Side-chain replacements in a nanobody against a Pseudomonas DUF1652 protein

The target, a DUF1652 domain-containing protein from Pseudomonas or one domain of it: MYSKPELQRVLETAFLPSKCECVISANDSFSVKLTNAESGEIELYVTGMPLSDLSSSRSIAHLVLSLREQRDLMAKMELSMRRLA

The starting binder, a nanobody (VHH): QVQLVESGGGVVQPGRSLRLSCAASGFTFSIYRMGWYRQAPGKQRELVARIYVELGDTNYADSVKGRFTISRDNSKNTMYLQMNSLKPEDTAVYYCAAMLLYSLFTFSIHWGQGTQVTVSS

The site combines a helical stretch of the target, roughly Ser66 to Arg83, with strand residues such as Lys33, Tyr45 and Val46 and the loop residues Glu41 and Ile42. The binder's CDR1 and CDR2 loops reach the strands, while CDR3 and the framework lie mainly against the helical stretch. Numbering runs sequentially along each chain and follows no antibody scheme.

All structures here are computed, and each effect on binding is a prediction drawn from the modelled interface, with nothing measured. Every round makes its replacements in the baseline, the best binder so far.

1. What happens when we change tyrosine 32 to histidine, arginine 50 to lysine and leucine 104 to isoleucine? Result: Predicted binding is reduced, and the baseline stands. In the starting binder, Tyr32 hydrogen-bonds to the backbone of target Tyr45, Arg50 forms salt bridges with target Glu41 and Glu78, and Leu104 rests against target Val46, Ser66 and Gln70. The variant cannot be placed reliably, so we cannot tell which of these conservative replacements matters.

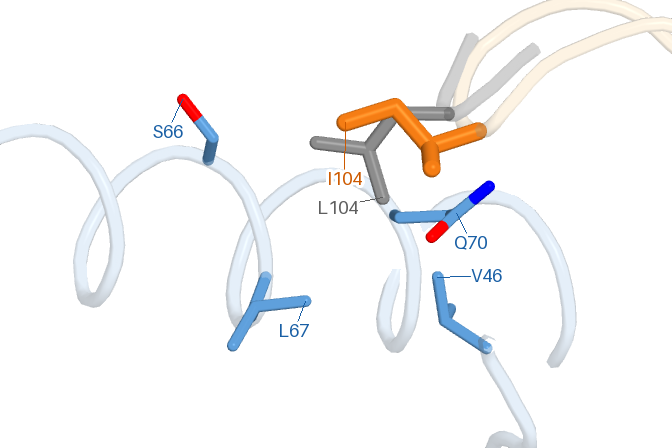
Leucine 104 to isoleucine beside target Val46, Ser66, Leu67 and Gln70, with the old side chain gray, the new one orange and target residues blue. Each close-up shows one of several predicted models, with close polar atoms joined by dashes; only those that persist from model to model count as bonds in the text.

2. What about tyrosine 32 to valine, leucine 104 to tyrosine and phenylalanine 105 to glycine? Result: The calculation strongly disfavors the trio, and it is dropped. Two contacting rings disappear, including that of Phe105 against target Ser66, Glu69 and Gln70, while position 104 grows bulkier. Either lost contact or crowding could contribute, but there is no dependable structure to decide.

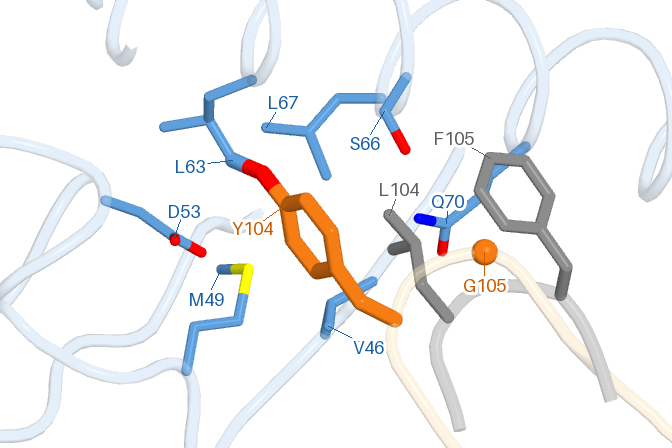
Leucine 104 to tyrosine and phenylalanine 105 to glycine, near target Val46, Ser66, Leu67 and Gln70.

3. Does changing methionine 99 to leucine in CDR3 make a difference? Result: Predicted binding is essentially unchanged, so Met99 stays. Leucine meets target Met77 instead of Met74, which binder Leu101 now covers, and two framework contacts are lost. The methionine-rich target surface seems able to accommodate either hydrophobic shape.

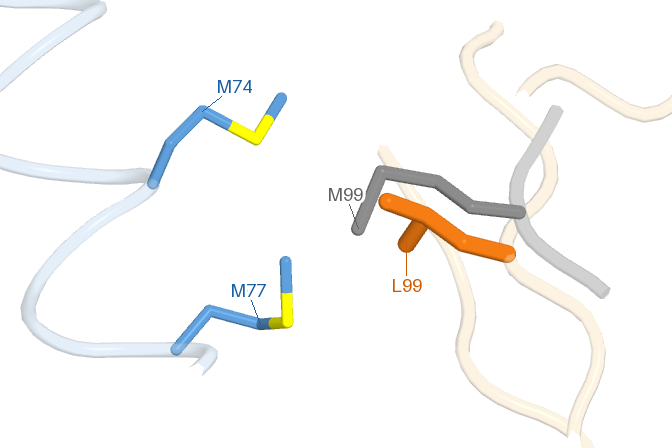
Methionine 99 to leucine, beside target Met74 and Met77.

4. How does the binder respond to tyrosine 32 to asparagine, tyrosine 52 to phenylalanine and leucine 104 to valine? Result: It underperforms badly in silico and is set aside. Position 32 loses the ring that lies against target Tyr45, position 52 loses its hydroxyl near target Ile42, and position 104 has less reach toward target Val46. The variant's placement is uncertain, and no single replacement can take the blame.

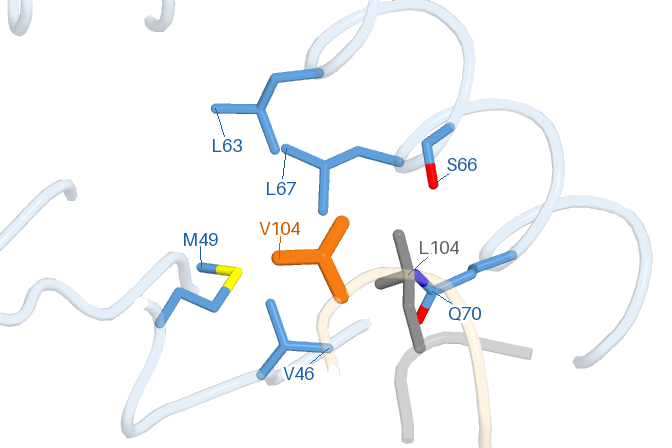
Leucine 104 to valine, among target Val46, Ser66, Leu67 and Gln70.

5. What would you expect from tyrosine 52 to aspartate, asparagine 59 to threonine and phenylalanine 105 to tyrosine? Result: The set is predicted to diminish binding sharply, and the baseline holds. Aspartate puts a charge where a ring meets the target's hydrophobic Ile42, which may be costly. Yet Asn59 brushes target Glu41 and Ile42, and Phe105 lies on the helix, so without a trustworthy structure all three remain suspects.

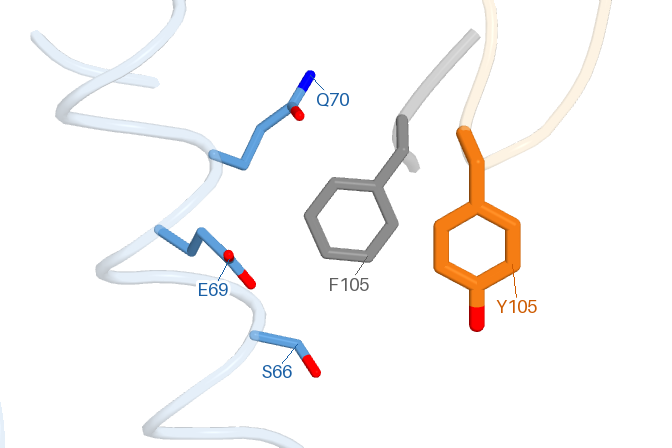
Phenylalanine 105 to tyrosine, laid onto the baseline pose near target Ser66, Glu69 and Gln70.

6. What does glutamate 54 to valine do on its own in CDR2? Result: It is predicted to destabilize the complex and is not kept. Glu54 only grazes target Tyr45 and Thr47, yet with valine the binder has no well-defined placement. Such light contacts do not explain the loss.

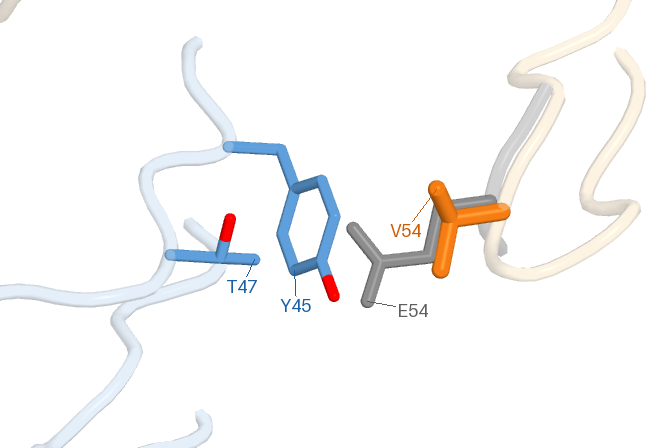
Glutamate 54 to valine, beside target Tyr45 and Thr47.

7. Suppose we combine arginine 50 to tyrosine, tyrosine 52 to serine and glutamate 54 to methionine? Result: Predicted binding is greatly reduced, leaving the baseline in place. Tyrosine cannot reproduce the salt bridges from Arg50 to target Glu41 and Glu78, and serine offers target Ile42 little surface. Both are plausible costs, but position 54 changes too, and no reliable complex emerges.

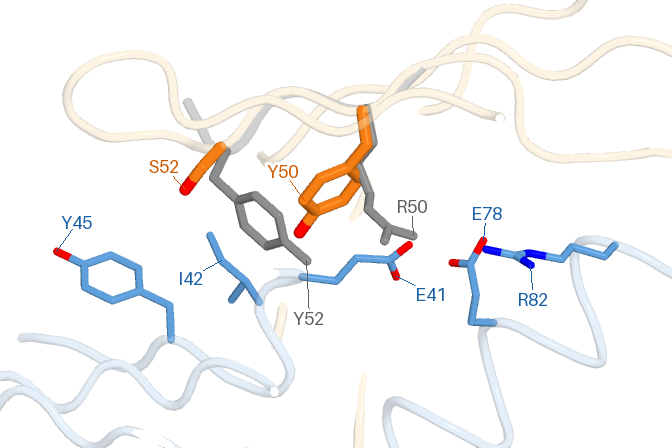
Arginine 50 to tyrosine and tyrosine 52 to serine, laid onto the baseline pose near target Glu41, Ile42, Tyr45 and Glu78.

8. How does isoleucine 109 to tryptophan fare in CDR3? Result: It is heavily disfavored by the calculation, and Ile109 stays. Isoleucine sits against target Met77 and Met81, one helical turn apart, whereas the tryptophan variant finds no convincing fit. The rigid double ring is probably too large for this space.

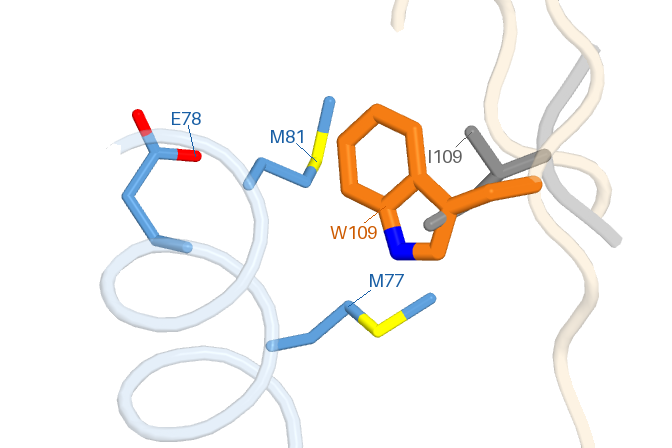
Isoleucine 109 to tryptophan, beside target Met77, Glu78 and Met81.

9. What follows from leucine 101 to methionine? Result: Predicted binding is improved, and Met101 enters the baseline. Leucine skims target Tyr45, Val46, Gln70 and Met74, and methionine skims only the last two, but binder Phe107 gains a contact with target Met74. The benefit may be indirect, with the flexible, unbranched chain letting CDR3 settle against the helix.

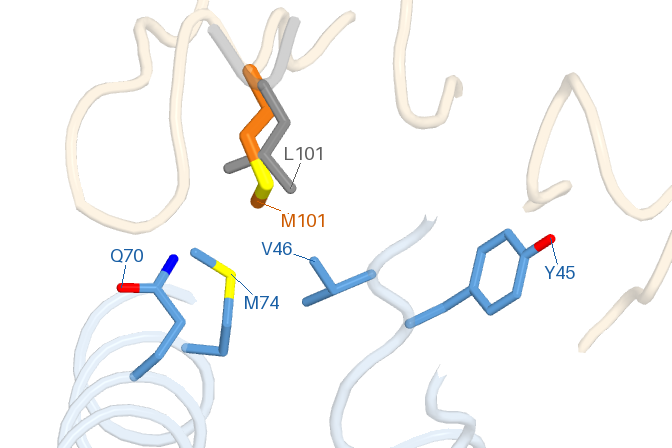
Leucine 101 to methionine, among target Tyr45, Val46, Gln70 and Met74.

10. What if we reverse a charge, taking glutamate 54 to arginine? Result: The variant underperforms by a wide margin in silico, so Glu54 remains. Glutamate makes only glancing contact with target Tyr45 and Thr47, and the arginine variant cannot be positioned with confidence. Together with round 6, this suggests a preference for glutamate, though the contacts do not show why.

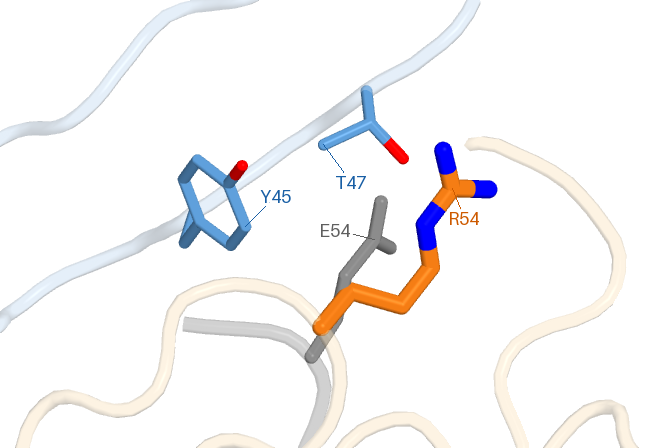
Glutamate 54 to arginine, beside target Tyr45 and Thr47.

11. Where do glutamate 54 to leucine, asparagine 59 to arginine and phenylalanine 105 to tyrosine take us? Result: Together they are predicted to diminish binding, and none is retained. Arg59 gains a salt bridge to target Glu41 while binder Arg50 loses its own, so the arginines may be competing. Tyr105 hydrogen-bonds to target Ser66 but gives up the packing against Gln70, and Leu54 stays peripheral. New polar contacts need not add up to a net gain.

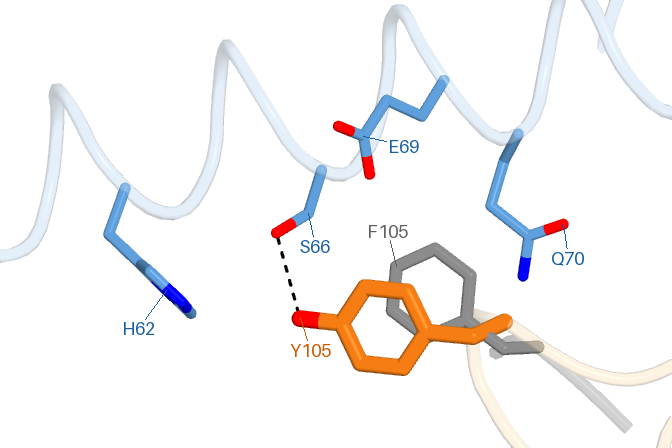
Phenylalanine 105 to tyrosine, near target His62, Ser66, Glu69 and Gln70.

12. What is the effect of tyrosine 52 to histidine? Result: The calculation favors it, and His52 joins the baseline. Tyrosine touches target Ile42 and hydrogen-bonds to its backbone; histidine loses that bond but contacts both Ile42 and Tyr45. Binder Glu54 and Leu55 also gain packing against target Tyr45 and Ile42, respectively. The smaller ring may seat CDR2 more snugly, outweighing a lost salt bridge between binder Asp57 and target Lys33.

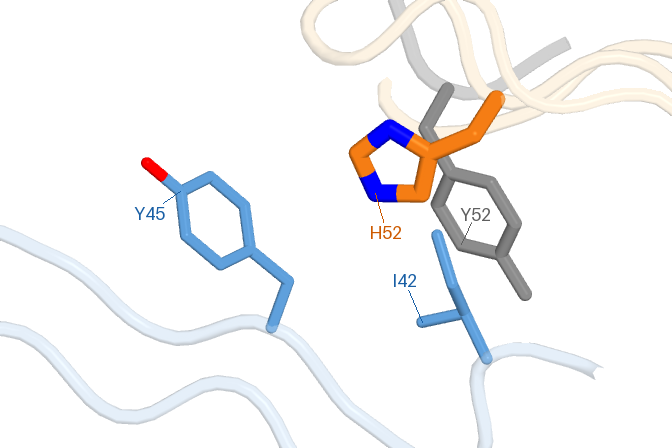
Tyrosine 52 to histidine, beside target Ile42 and Tyr45.

13. How about isoleucine 109 to alanine? Result: Predicted binding is reduced, and the baseline keeps isoleucine. Alanine still meets target Met81 but no longer reaches Met77. Binder Met99 picks up a contact with that methionine, apparently too little to compensate in this version of CDR3.

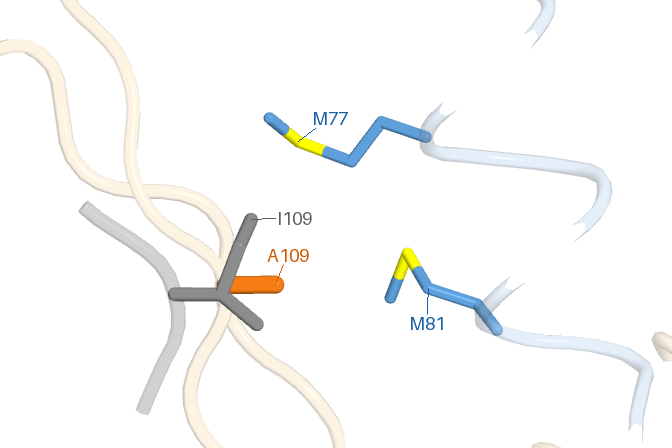
Isoleucine 109 to alanine, beside target Met77 and Met81.

14. What comes of phenylalanine 107 to valine? Result: It is predicted to boost binding and is carried forward. Phenylalanine lies against target Leu73 and Met77, while valine keeps only Met77. A compact side chain may be easier to fit beside the helix, but the contacts alone do not account for the gain.

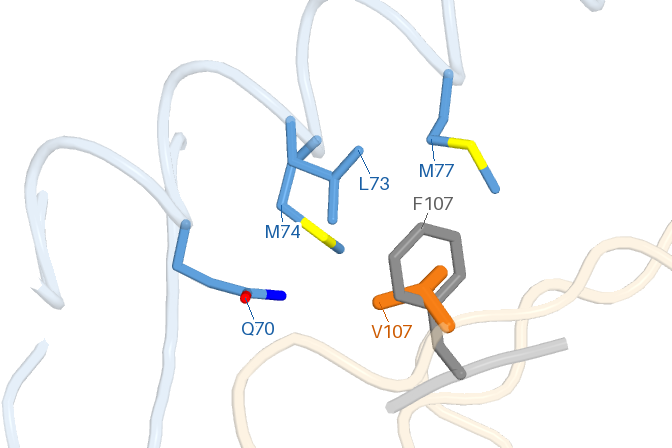
Phenylalanine 107 to valine, near target Gln70, Leu73, Met74 and Met77.

15. What happens with phenylalanine 105 to glycine by itself? Result: Predicted binding stays about level, and the baseline is unaltered. The ring's contacts with target Ser66, Glu69 and Gln70 vanish, but the backbone hydrogen bond to Gln70 survives, and binder Val107 reaches target Leu73. The ring thus appears dispensable here.

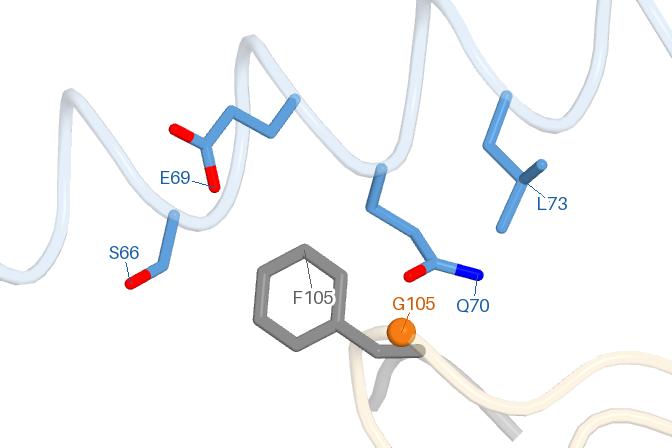
Phenylalanine 105 to glycine, near target Ser66, Glu69, Gln70 and Leu73.

16. And if we add one carbon, changing valine 107 to isoleucine? Result: The calculation has no clear preference, so Val107 stays. Isoleucine contacts target Leu73 in place of Met77, which looks like an even trade between hydrophobic partners.

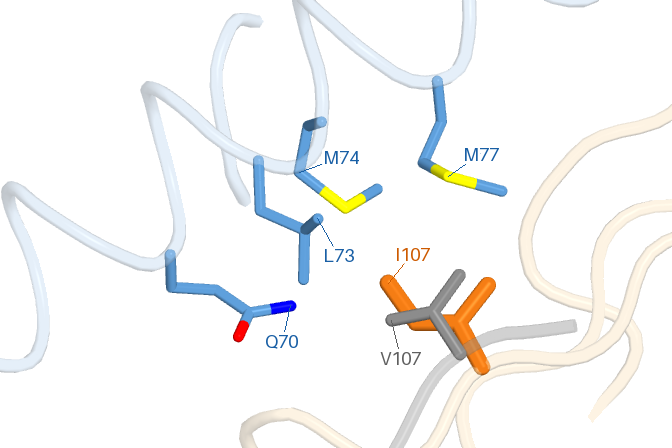
Valine 107 to isoleucine, near target Gln70, Leu73, Met74 and Met77.

17. What do you predict for phenylalanine 105 to glycine, serine 108 to aspartate and isoleucine 109 to alanine? Result: The combination outperforms the baseline in silico and replaces it. Gly105 keeps the backbone hydrogen bond to target Gln70, and binder Thr106 adds another. Asp108 brushes target Met77, whereas serine has no steady partner. Ala109 reaches both target Met77 and Met81, unlike in round 13, and binder Met99 and Val107 gain contacts with target Met77 and Leu73, respectively. A slimmer loop may lie closer to the helix, but no one replacement can claim the credit.

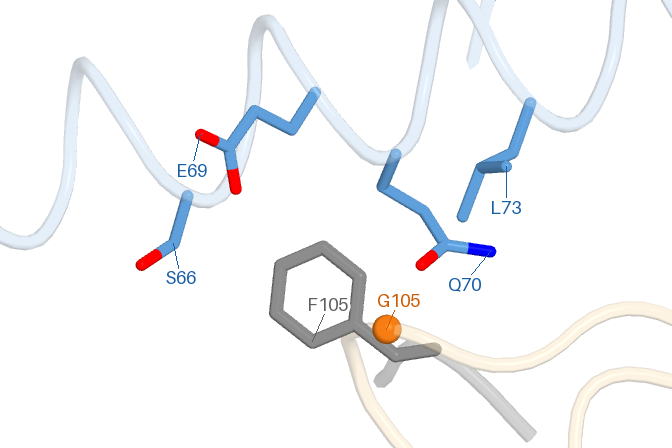
Phenylalanine 105 to glycine, beside target Ser66, Glu69, Gln70 and Leu73.

18. Back in CDR2, how does leucine 55 to asparagine fare? Result: It is disfavored by the calculation, and Leu55 remains. Leucine spans target Lys33, Ile42 and Tyr45, while polar asparagine keeps only Tyr45. Binder Asp57 regains its salt bridge to target Lys33 and binder Glu54 meets target Thr47, but hydrophobic coverage seems to be worth more.

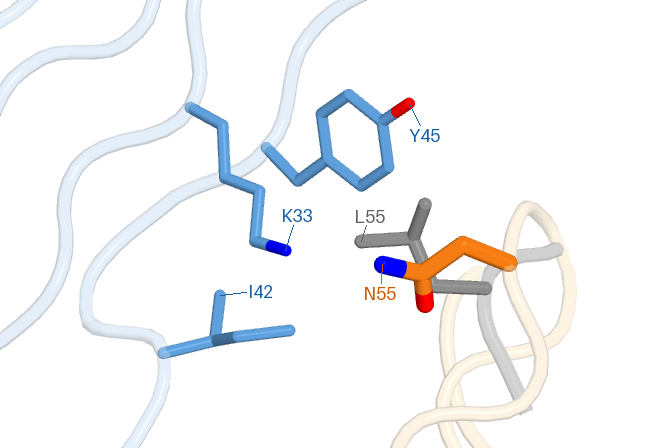
Leucine 55 to asparagine, among target Lys33, Ile42 and Tyr45.

19. What does alanine 109 to tyrosine bring? Result: It is predicted to destabilize the complex severely and is discarded. Alanine fits against target Met77 and Met81, but with tyrosine the binder's placement becomes unreliable. As with tryptophan in round 8, a large aromatic ring probably crowds the helix.

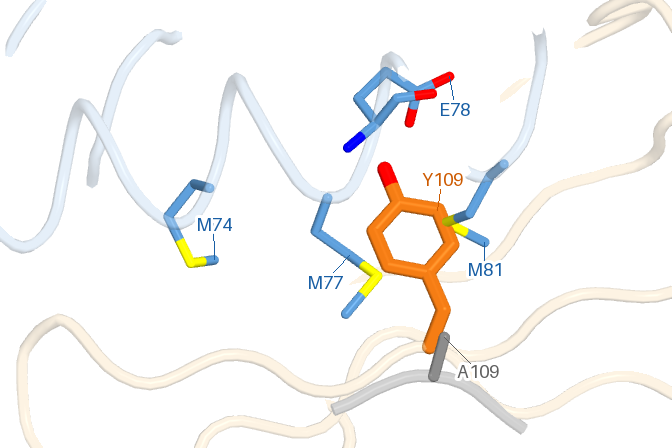
Alanine 109 to tyrosine, laid onto the baseline pose near target Met74, Met77, Glu78 and Met81.

The best design overall comes from round 17 and differs from the start by His52, Met101, Gly105, Val107, Asp108 and Ala109. Its predicted binding is greatly improved over the start, and its interface is modelled with confidence.

Its sequence: QVQLVESGGGVVQPGRSLRLSCAASGFTFSIYRMGWYRQAPGKQRELVARIHVELGDTNYADSVKGRFTISRDNSKNTMYLQMNSLKPEDTAVYYCAAMLMYSLGTVDAHWGQGTQVTVSS

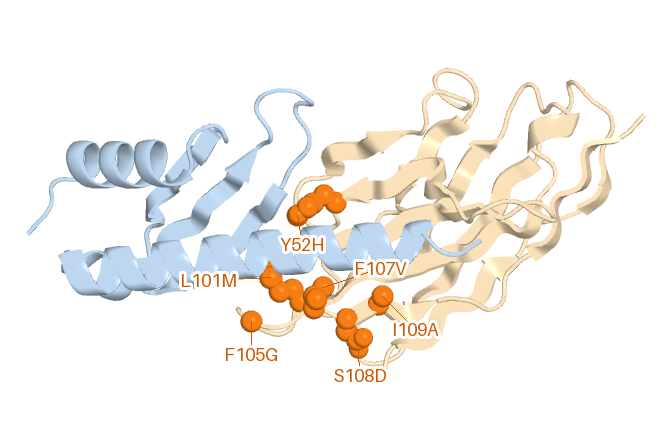
The whole final complex, with the target pale blue, the binder pale orange and the side chains that differ from the start as orange spheres.

So what does this target want from a binder? Along the helix, the predictions favor aliphatic CDR3 side chains of modest bulk. Met99, Val107 and Ala109 cover target Leu73, Met74, Met77 and Met81, while Met101 and Leu104 meet target Gln70, which also hydrogen-bonds to the binder backbone at 105 and 106. Leucine at 99 and isoleucine at 107 are tolerated, and alanine at 109 is favored only alongside other changes in the loop.

On the strand side, they favor histidine at 52 and hydrophobic leucine at 55 against target Ile42 and Tyr45, with glutamate retained at 54. The best design also keeps Tyr32 bonded to the target backbone, and Arg33, Tyr37 and Arg50 around target Glu78, with Arg50 bridging to Glu41 as well, although none of these is tested alone.

The predictions argue against large aromatics at 109, valine or arginine at 54 and asparagine at 55. They also suggest caution at 32, 50 and 104, where every replacement belongs to a disfavored combination.